# Side-chain replacements in a nanobody against a branched-chain amino acid ABC transporter substrate-binding protein

The starting design was a 120-residue nanobody modelled against helices and neighbouring loops of its target, a branched-chain amino acid ABC transporter substrate-binding protein from Bacillota (possibly one domain of it). All structures and changes in binding were computed, not measured.

Target sequence: MSIIETNKIDAMGISKDEEGLILMLADHLDWKNEPEHLTLLQDKINAYLGFIESNQHSDTYPNIVFEYYVIDVRFKYKATENCLKFFEAINTQLREFNIQVVKSED

Starting nanobody: EVQVVESGGGLVQPGGSLRLSCAASGFSPGGSVLVIGWYRQAPGNQHERVAIIFSGGTANYPDSVKGRFTISRDNAKNTGYLQMNSLKSEDTAVYYCAALVKDRGPSAYWGQGTQVTVSS

Numbering runs sequentially along each chain and follows no antibody scheme. The nanobody's V35, I52, A98, L100 and A108 surrounded target F97, while framework residues Y39, H47 and W110 met target E96. CDR2 lay against target I52, E53 and N55, and the CDR3 backbone formed hydrogen bonds with target Q42, N46 and Q93. Each variant was compared with the parent sequence, the best design at that point.

## 1. G37S + S107G

G37 in CDR1 only grazed target F97, as S107 in CDR3 did target Q93. After both replacements, the binder showed a predicted loss in affinity, and the parent sequence was kept. The variant could not be placed confidently, so no contacts explained the loss.

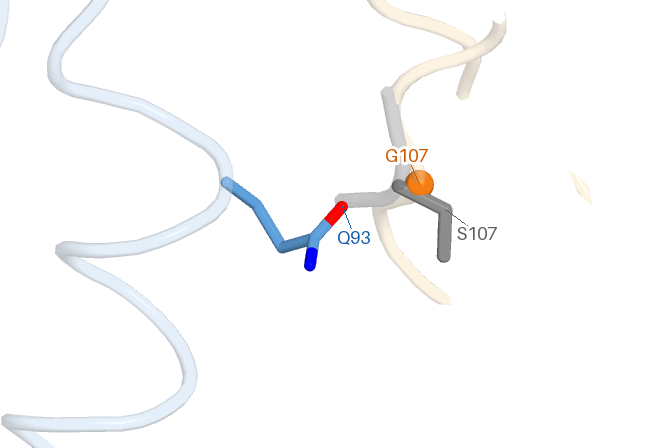
S107G near target Q93, with the variant laid onto the parent's pose; the old side chain is gray, the new one orange and target residues blue. Dashes in these pictures mark polar contacts in a single prediction; the text follows the consensus of the predictions, so the two can differ.

## 2. L100V + P106M

In CDR3, L100 rested on target L94 and F97, and P106 on target L49 and L94. Weaker binding was computed for the pair, which was discarded. No reliable pose emerged. Valine may have been too short for this hydrophobic patch, or the loop may have needed proline's rigidity.

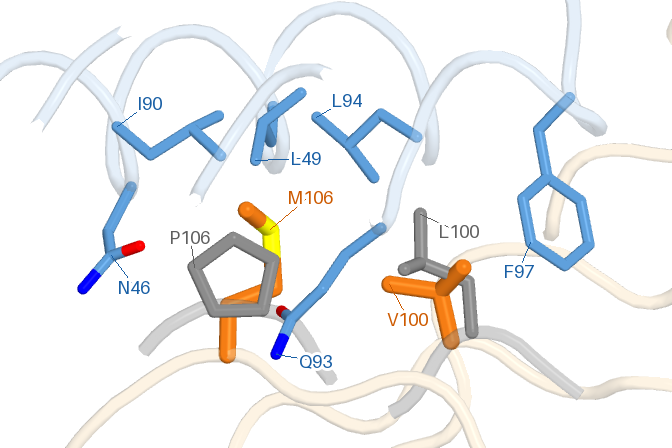
L100V and P106M beside target L49, L94 and F97.

## 3. A99S

A99 in CDR3 made marginal contact with target F97. Scored against the target, the variant gave essentially no change in predicted affinity and was not adopted. Serine remained equally peripheral, probably explaining why its hydroxyl was tolerated, although binder H47 stopped packing against target E96.

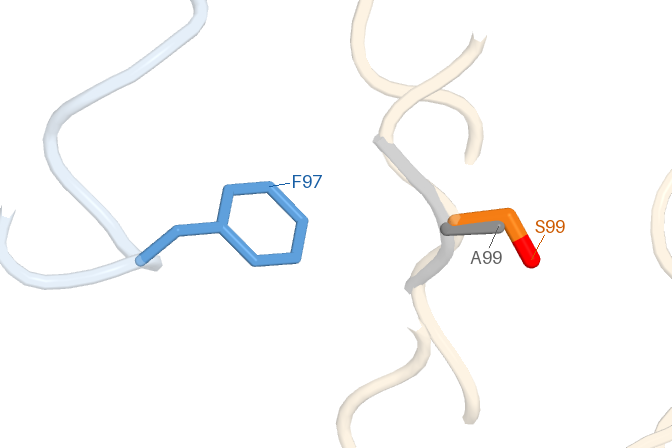
A99S next to target F97.

## 4. R104Y + G105F

In CDR3, the R104 backbone hydrogen-bonded to target Q42 and N46, which G105 only brushed. After these replacements, the binder showed a large predicted gain in affinity and became the parent sequence.

Y104 kept the backbone bond to target Q42, F105 lay against target F86, A89 and I90, and binder P106 also reached target I90. An aromatic ring covering a hydrophobic helical surface that glycine could not reach was the likeliest explanation, though neither replacement was tested alone.

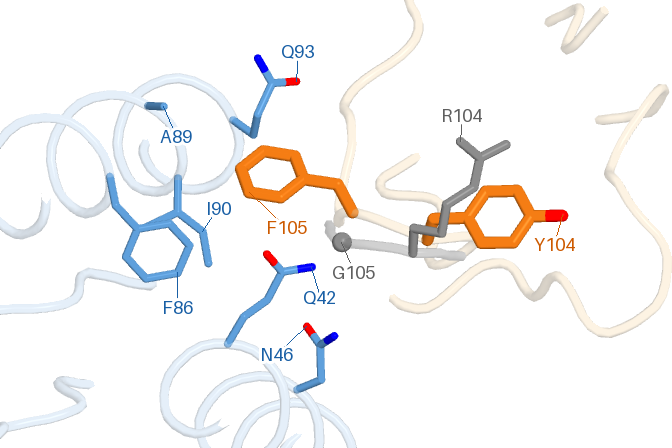
R104Y and G105F with target Q42, N46, F86, A89 and I90.

## 5. G37M

G37, at the edge of target F97, was now replaced on its own. Much weaker binding was computed, and glycine was retained. The model yielded no trustworthy pose. Since both variants that added a side chain here lost ground, the position may have had room only for glycine.

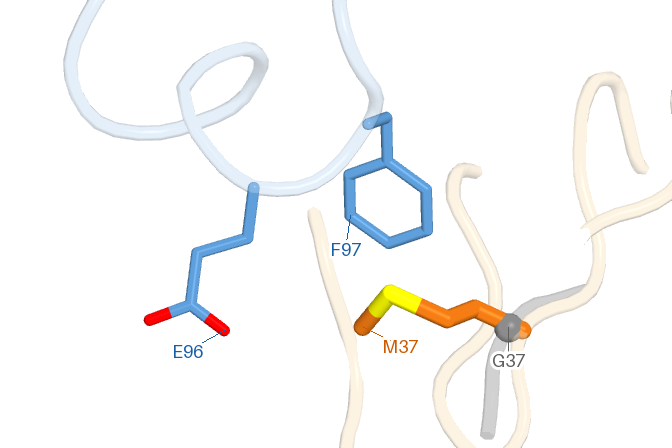
G37M near target E96 and F97.

## 6. Y104P + A108L

In CDR3, Y104 and A108 made backbone hydrogen bonds to target Q42 and Q93, respectively, and A108 also touched target F97. This variant was scored as a loss in predicted affinity and set aside.

L108 kept alanine's contacts and added packing against target Q93 and E96, but P104 lost the backbone bond and merely skimmed target N46. Among other shifts, binder F105 left target A89, and binder P106 left target I90. Proline, conformationally restricted and lacking an amide hydrogen, may have distorted the loop, though the larger leucine could also have displaced it.

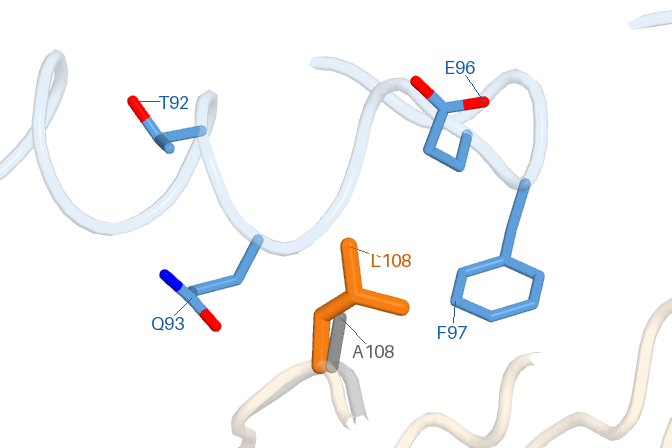
A108L among target T92, Q93, E96 and F97.

## 7. K102R

K102 in CDR3 scarcely reached target N46. After the replacement, predicted affinity was about level with that of the parent sequence, which was kept. Arginine formed a salt bridge with target E53, whose benefit was perhaps offset by the cost of desolvating and ordering a long, charged side chain.

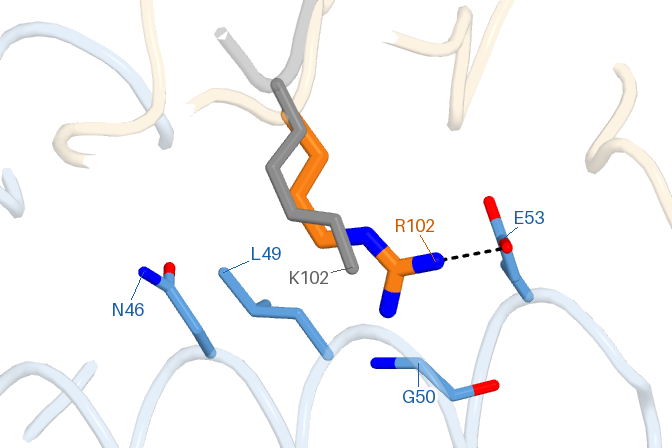
K102R with target N46, L49, G50 and E53.

## 8. T58Y + N60Y

In CDR2, T58 hydrogen-bonded to target N55, and N60 to the backbone of target F66. The calculation gave weaker binding, and neither tyrosine was carried forward.

Y58 packed against target N55, V65 and Y69 and bonded to the target backbone at I64 and F66, while Y60 packed and hydrogen-bonded with target E67. These richer contacts did not explain the loss; fitting two bulky rings against a loop may have introduced strain.

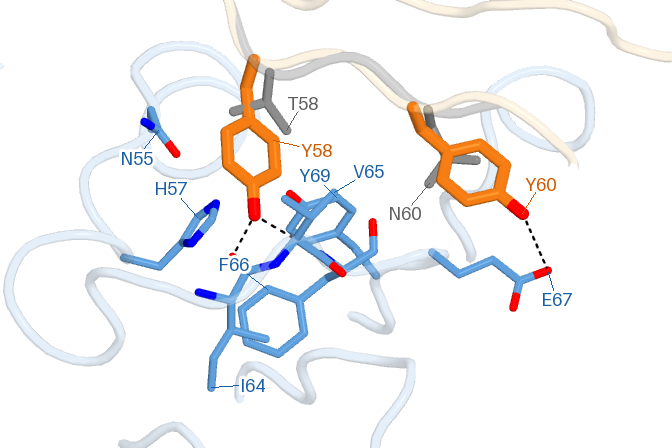
T58Y and N60Y beside target N55, I64, V65, F66, E67 and Y69.

## 9. S55R

S55 in CDR2 hydrogen-bonded to both the backbone and side chain of target E53. When scored, the variant showed no appreciable change in predicted affinity and was not retained. Arginine lay against the same glutamate without those bonds, apparently an even exchange.

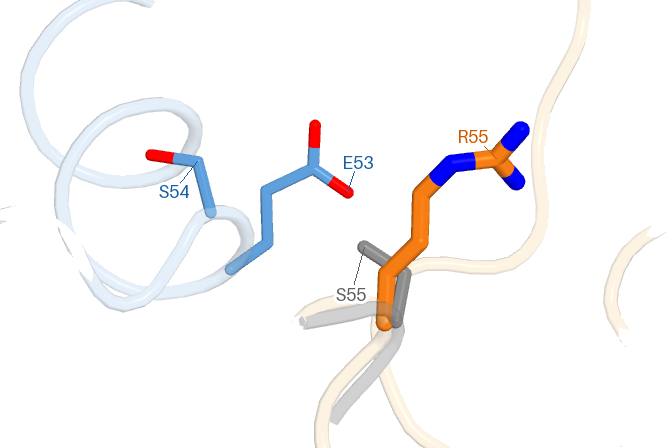
S55R next to target E53 and S54.

## 10. N60T + S107T

N60 bonded to the backbone of target F66, whereas S107 lightly touched target Q93. With threonine at both positions, the binder gained predicted affinity and became the parent sequence.

T60 only grazed target V65, F66 and E67, and T107 stayed at the margin of target Q93, so the contacts offered no explanation. Either β-branched side chain might have steadied the local backbone.

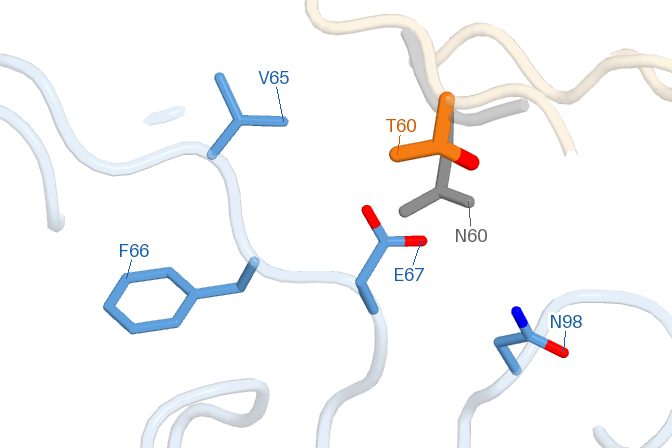
N60T near target V65, F66, E67 and N98.

## 11. F54A

F54 in CDR2 nestled against target I52, E53, Y69 and I99. Binding was computed to be weaker, so phenylalanine stayed. Alanine reached only target E53, and although binder L34 picked up contact with target L49, removing the ring probably left a largely hydrophobic site unfilled.

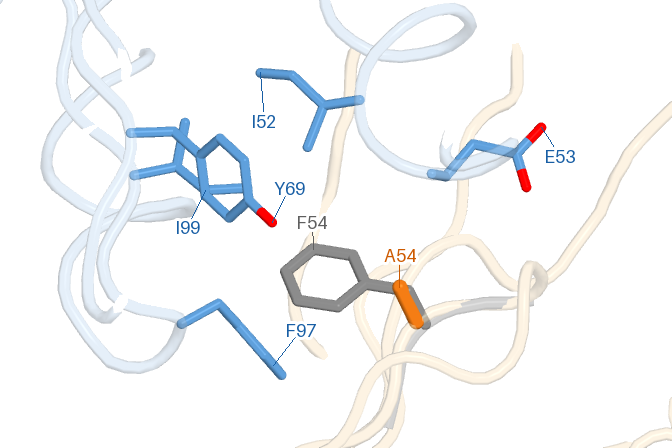
F54A with target I52, E53, Y69 and I99.

## 12. V35I + F54D

V35 in CDR1 sat against target F97, while F54 covered target I52, E53, Y69 and I99. Scoring this variant gave a large loss in predicted affinity, and it was discarded.

I35 preserved valine's contact. D54 hydrogen-bonded to target N55 but packed only against target E53. Losing the ring while placing a negative charge beside that glutamate plausibly cost more than alanine had, although a contribution from V35I could not be excluded.

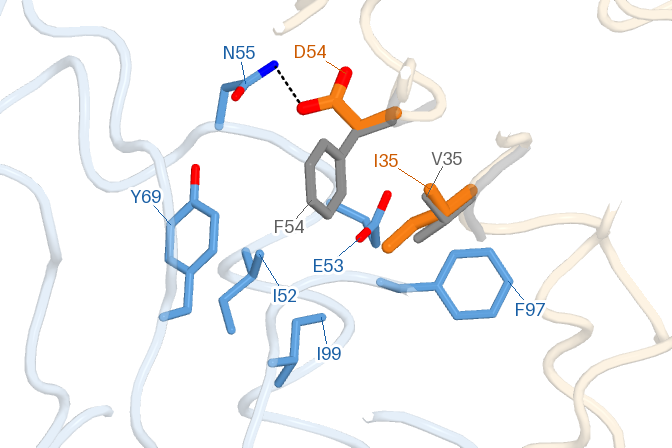
V35I and F54D among target I52, E53, N55, Y69 and F97.

## 13. A59T + V101I

A59 in CDR2 brushed target V65, and V101 in CDR3 had no persistent target contact. After both replacements, predicted affinity roughly matched that of the parent sequence, which remained in place. Binder K102 now leaned on target N46, but both new side chains stayed peripheral, presumably the reason they mattered little.

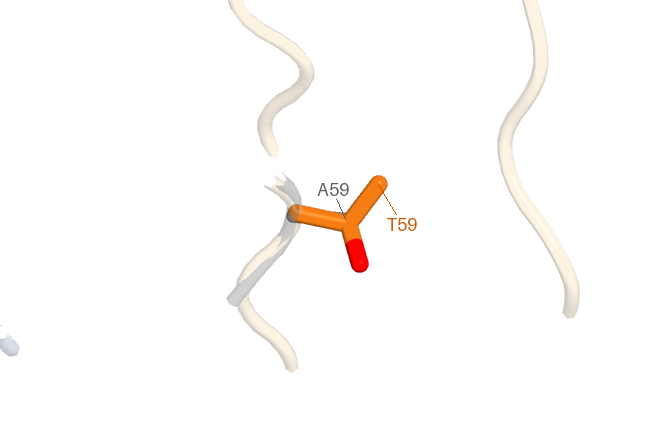
A59T, with no target residue close enough to be drawn.

## 14. L34R

In the parent sequence, L34 of CDR1 rested against target E53. Tighter binding was computed for arginine, and the replacement was carried forward.

R34 packed along target L49 and E53, formed a salt bridge with that glutamate and hydrogen-bonded to the backbone of target N46. Arginine probably suited this mixed surface because its aliphatic stem could pack as leucine had while its charged tip reached polar partners.

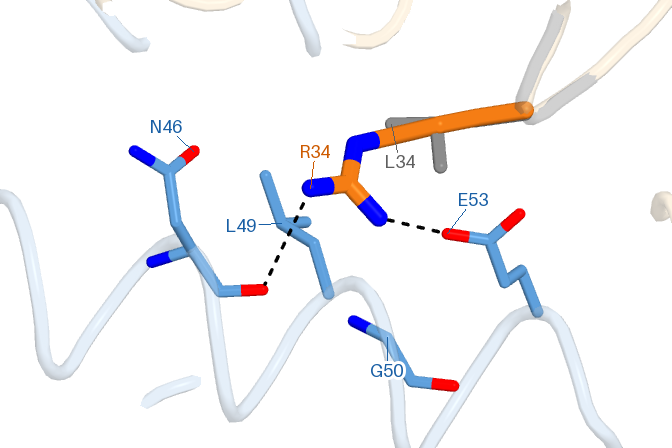
L34R beside target N46, L49, G50 and E53.

## 15. T58I + T60N

T58 hydrogen-bonded to target N55, and T60 skimmed target V65, F66 and E67. The variant scored about the same in predicted affinity and was not adopted.

I58 exchanged the hydrogen bond for packing, N60 bonded to target E67 and the backbone of target F66, and binder I52 lost contact with target F97. Gains and losses may have cancelled.

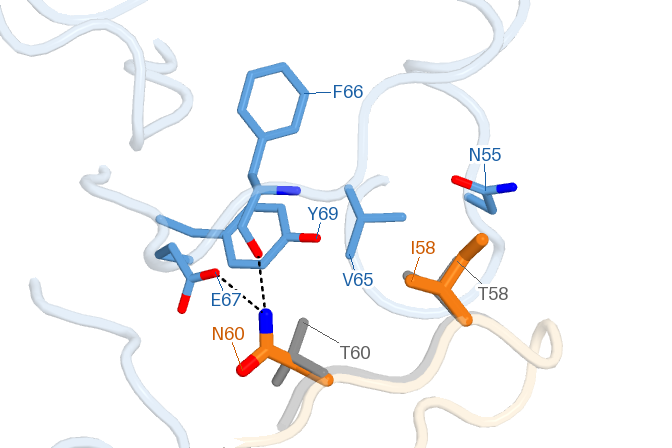
T58I and T60N with target N55, V65, F66 and E67.

## 16. S55R + T107I

S55 hydrogen-bonded to target E53, while T107 hardly met target Q93. After these replacements, predicted affinity fell below that of the parent sequence, which was kept.

R55 packed and formed a salt bridge with target E53, and I107 remained marginal, but binder R34 lost its contacts with target N46 and L49. S55R had been neutral before R34 was present, so the arginines may have competed for one glutamate; T107I could also have been responsible.

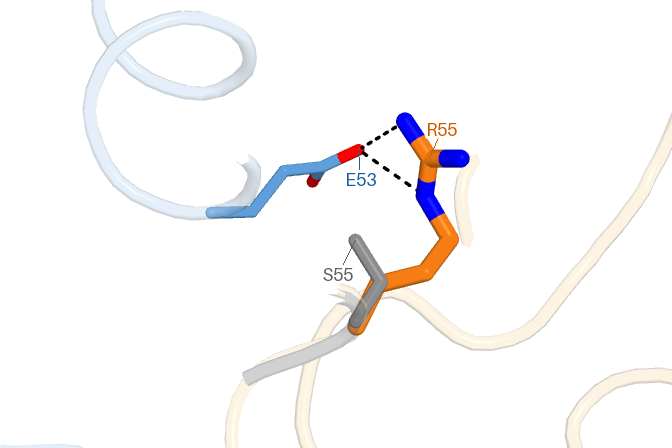
S55R beside target E53.

## 17. K102R

K102, now without a stable target contact, was replaced in the presence of binder R34. Computed binding was essentially unaltered, and lysine was retained. R102 again formed a salt bridge with target E53, while R34 lost its bond to the backbone of target N46. A second positive partner for that glutamate appeared redundant.

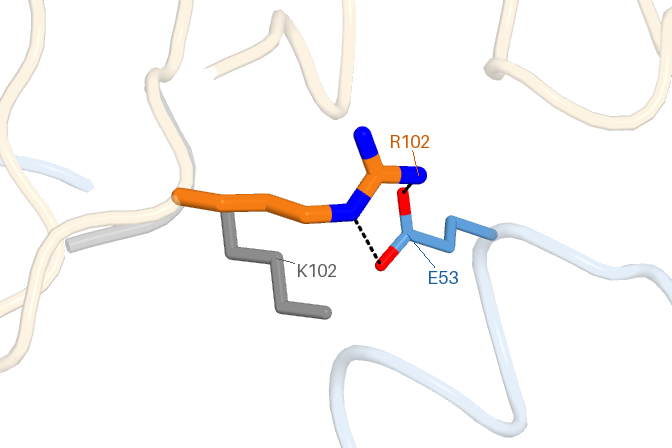
K102R beside target E53.

## The final design and what the target favored

The best design was variant 14, carrying L34R + N60T + R104Y + G105F + S107T. It had a confidently modelled interface and was predicted to bind far better than the starting nanobody.

Final nanobody: EVQVVESGGGLVQPGGSLRLSCAASGFSPGGSVRVIGWYRQAPGNQHERVAIIFSGGTATYPDSVKGRFTISRDNAKNTGYLQMNSLKSEDTAVYYCAALVKDYFPTAYWGQGTQVTVSS

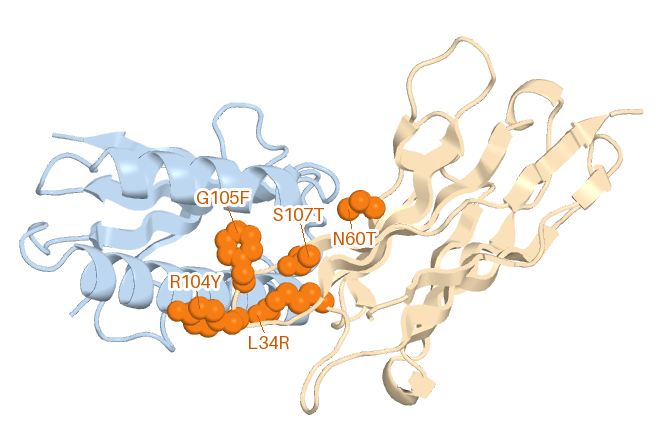
The final complex, with the target pale blue, the binder pale orange and side chains that differ from the start as orange spheres.

The predictions favored hydrophobic coverage of three target regions: F97 and L94 by binder residues including V35 and L100; I52 and Y69 by the ring of binder F54; and F86, A89 and I90 by binder F105, introduced together with Y104 and flanked by P106. Polar contacts framed this core. Binder R34, S55 and G56 engaged target E53, binder Y39 and H47 held target E96, and the CDR3 backbone at 104 and 108 bonded to the target helices. Threonines at binder positions 60 and 107 were favored as a pair despite little contact.

On the binder, the predictions argued against adding a side chain at G37 or making position 54 small or acidic. Less certainly, because the replacements came in pairs, they disfavored disturbing L100 and P106, combining proline at 104 with leucine at 108, and placing tyrosines at 58 and 60. Additional contacts alone did not ensure tighter predicted binding, and one well-placed arginine, at position 34, appeared sufficient for target E53.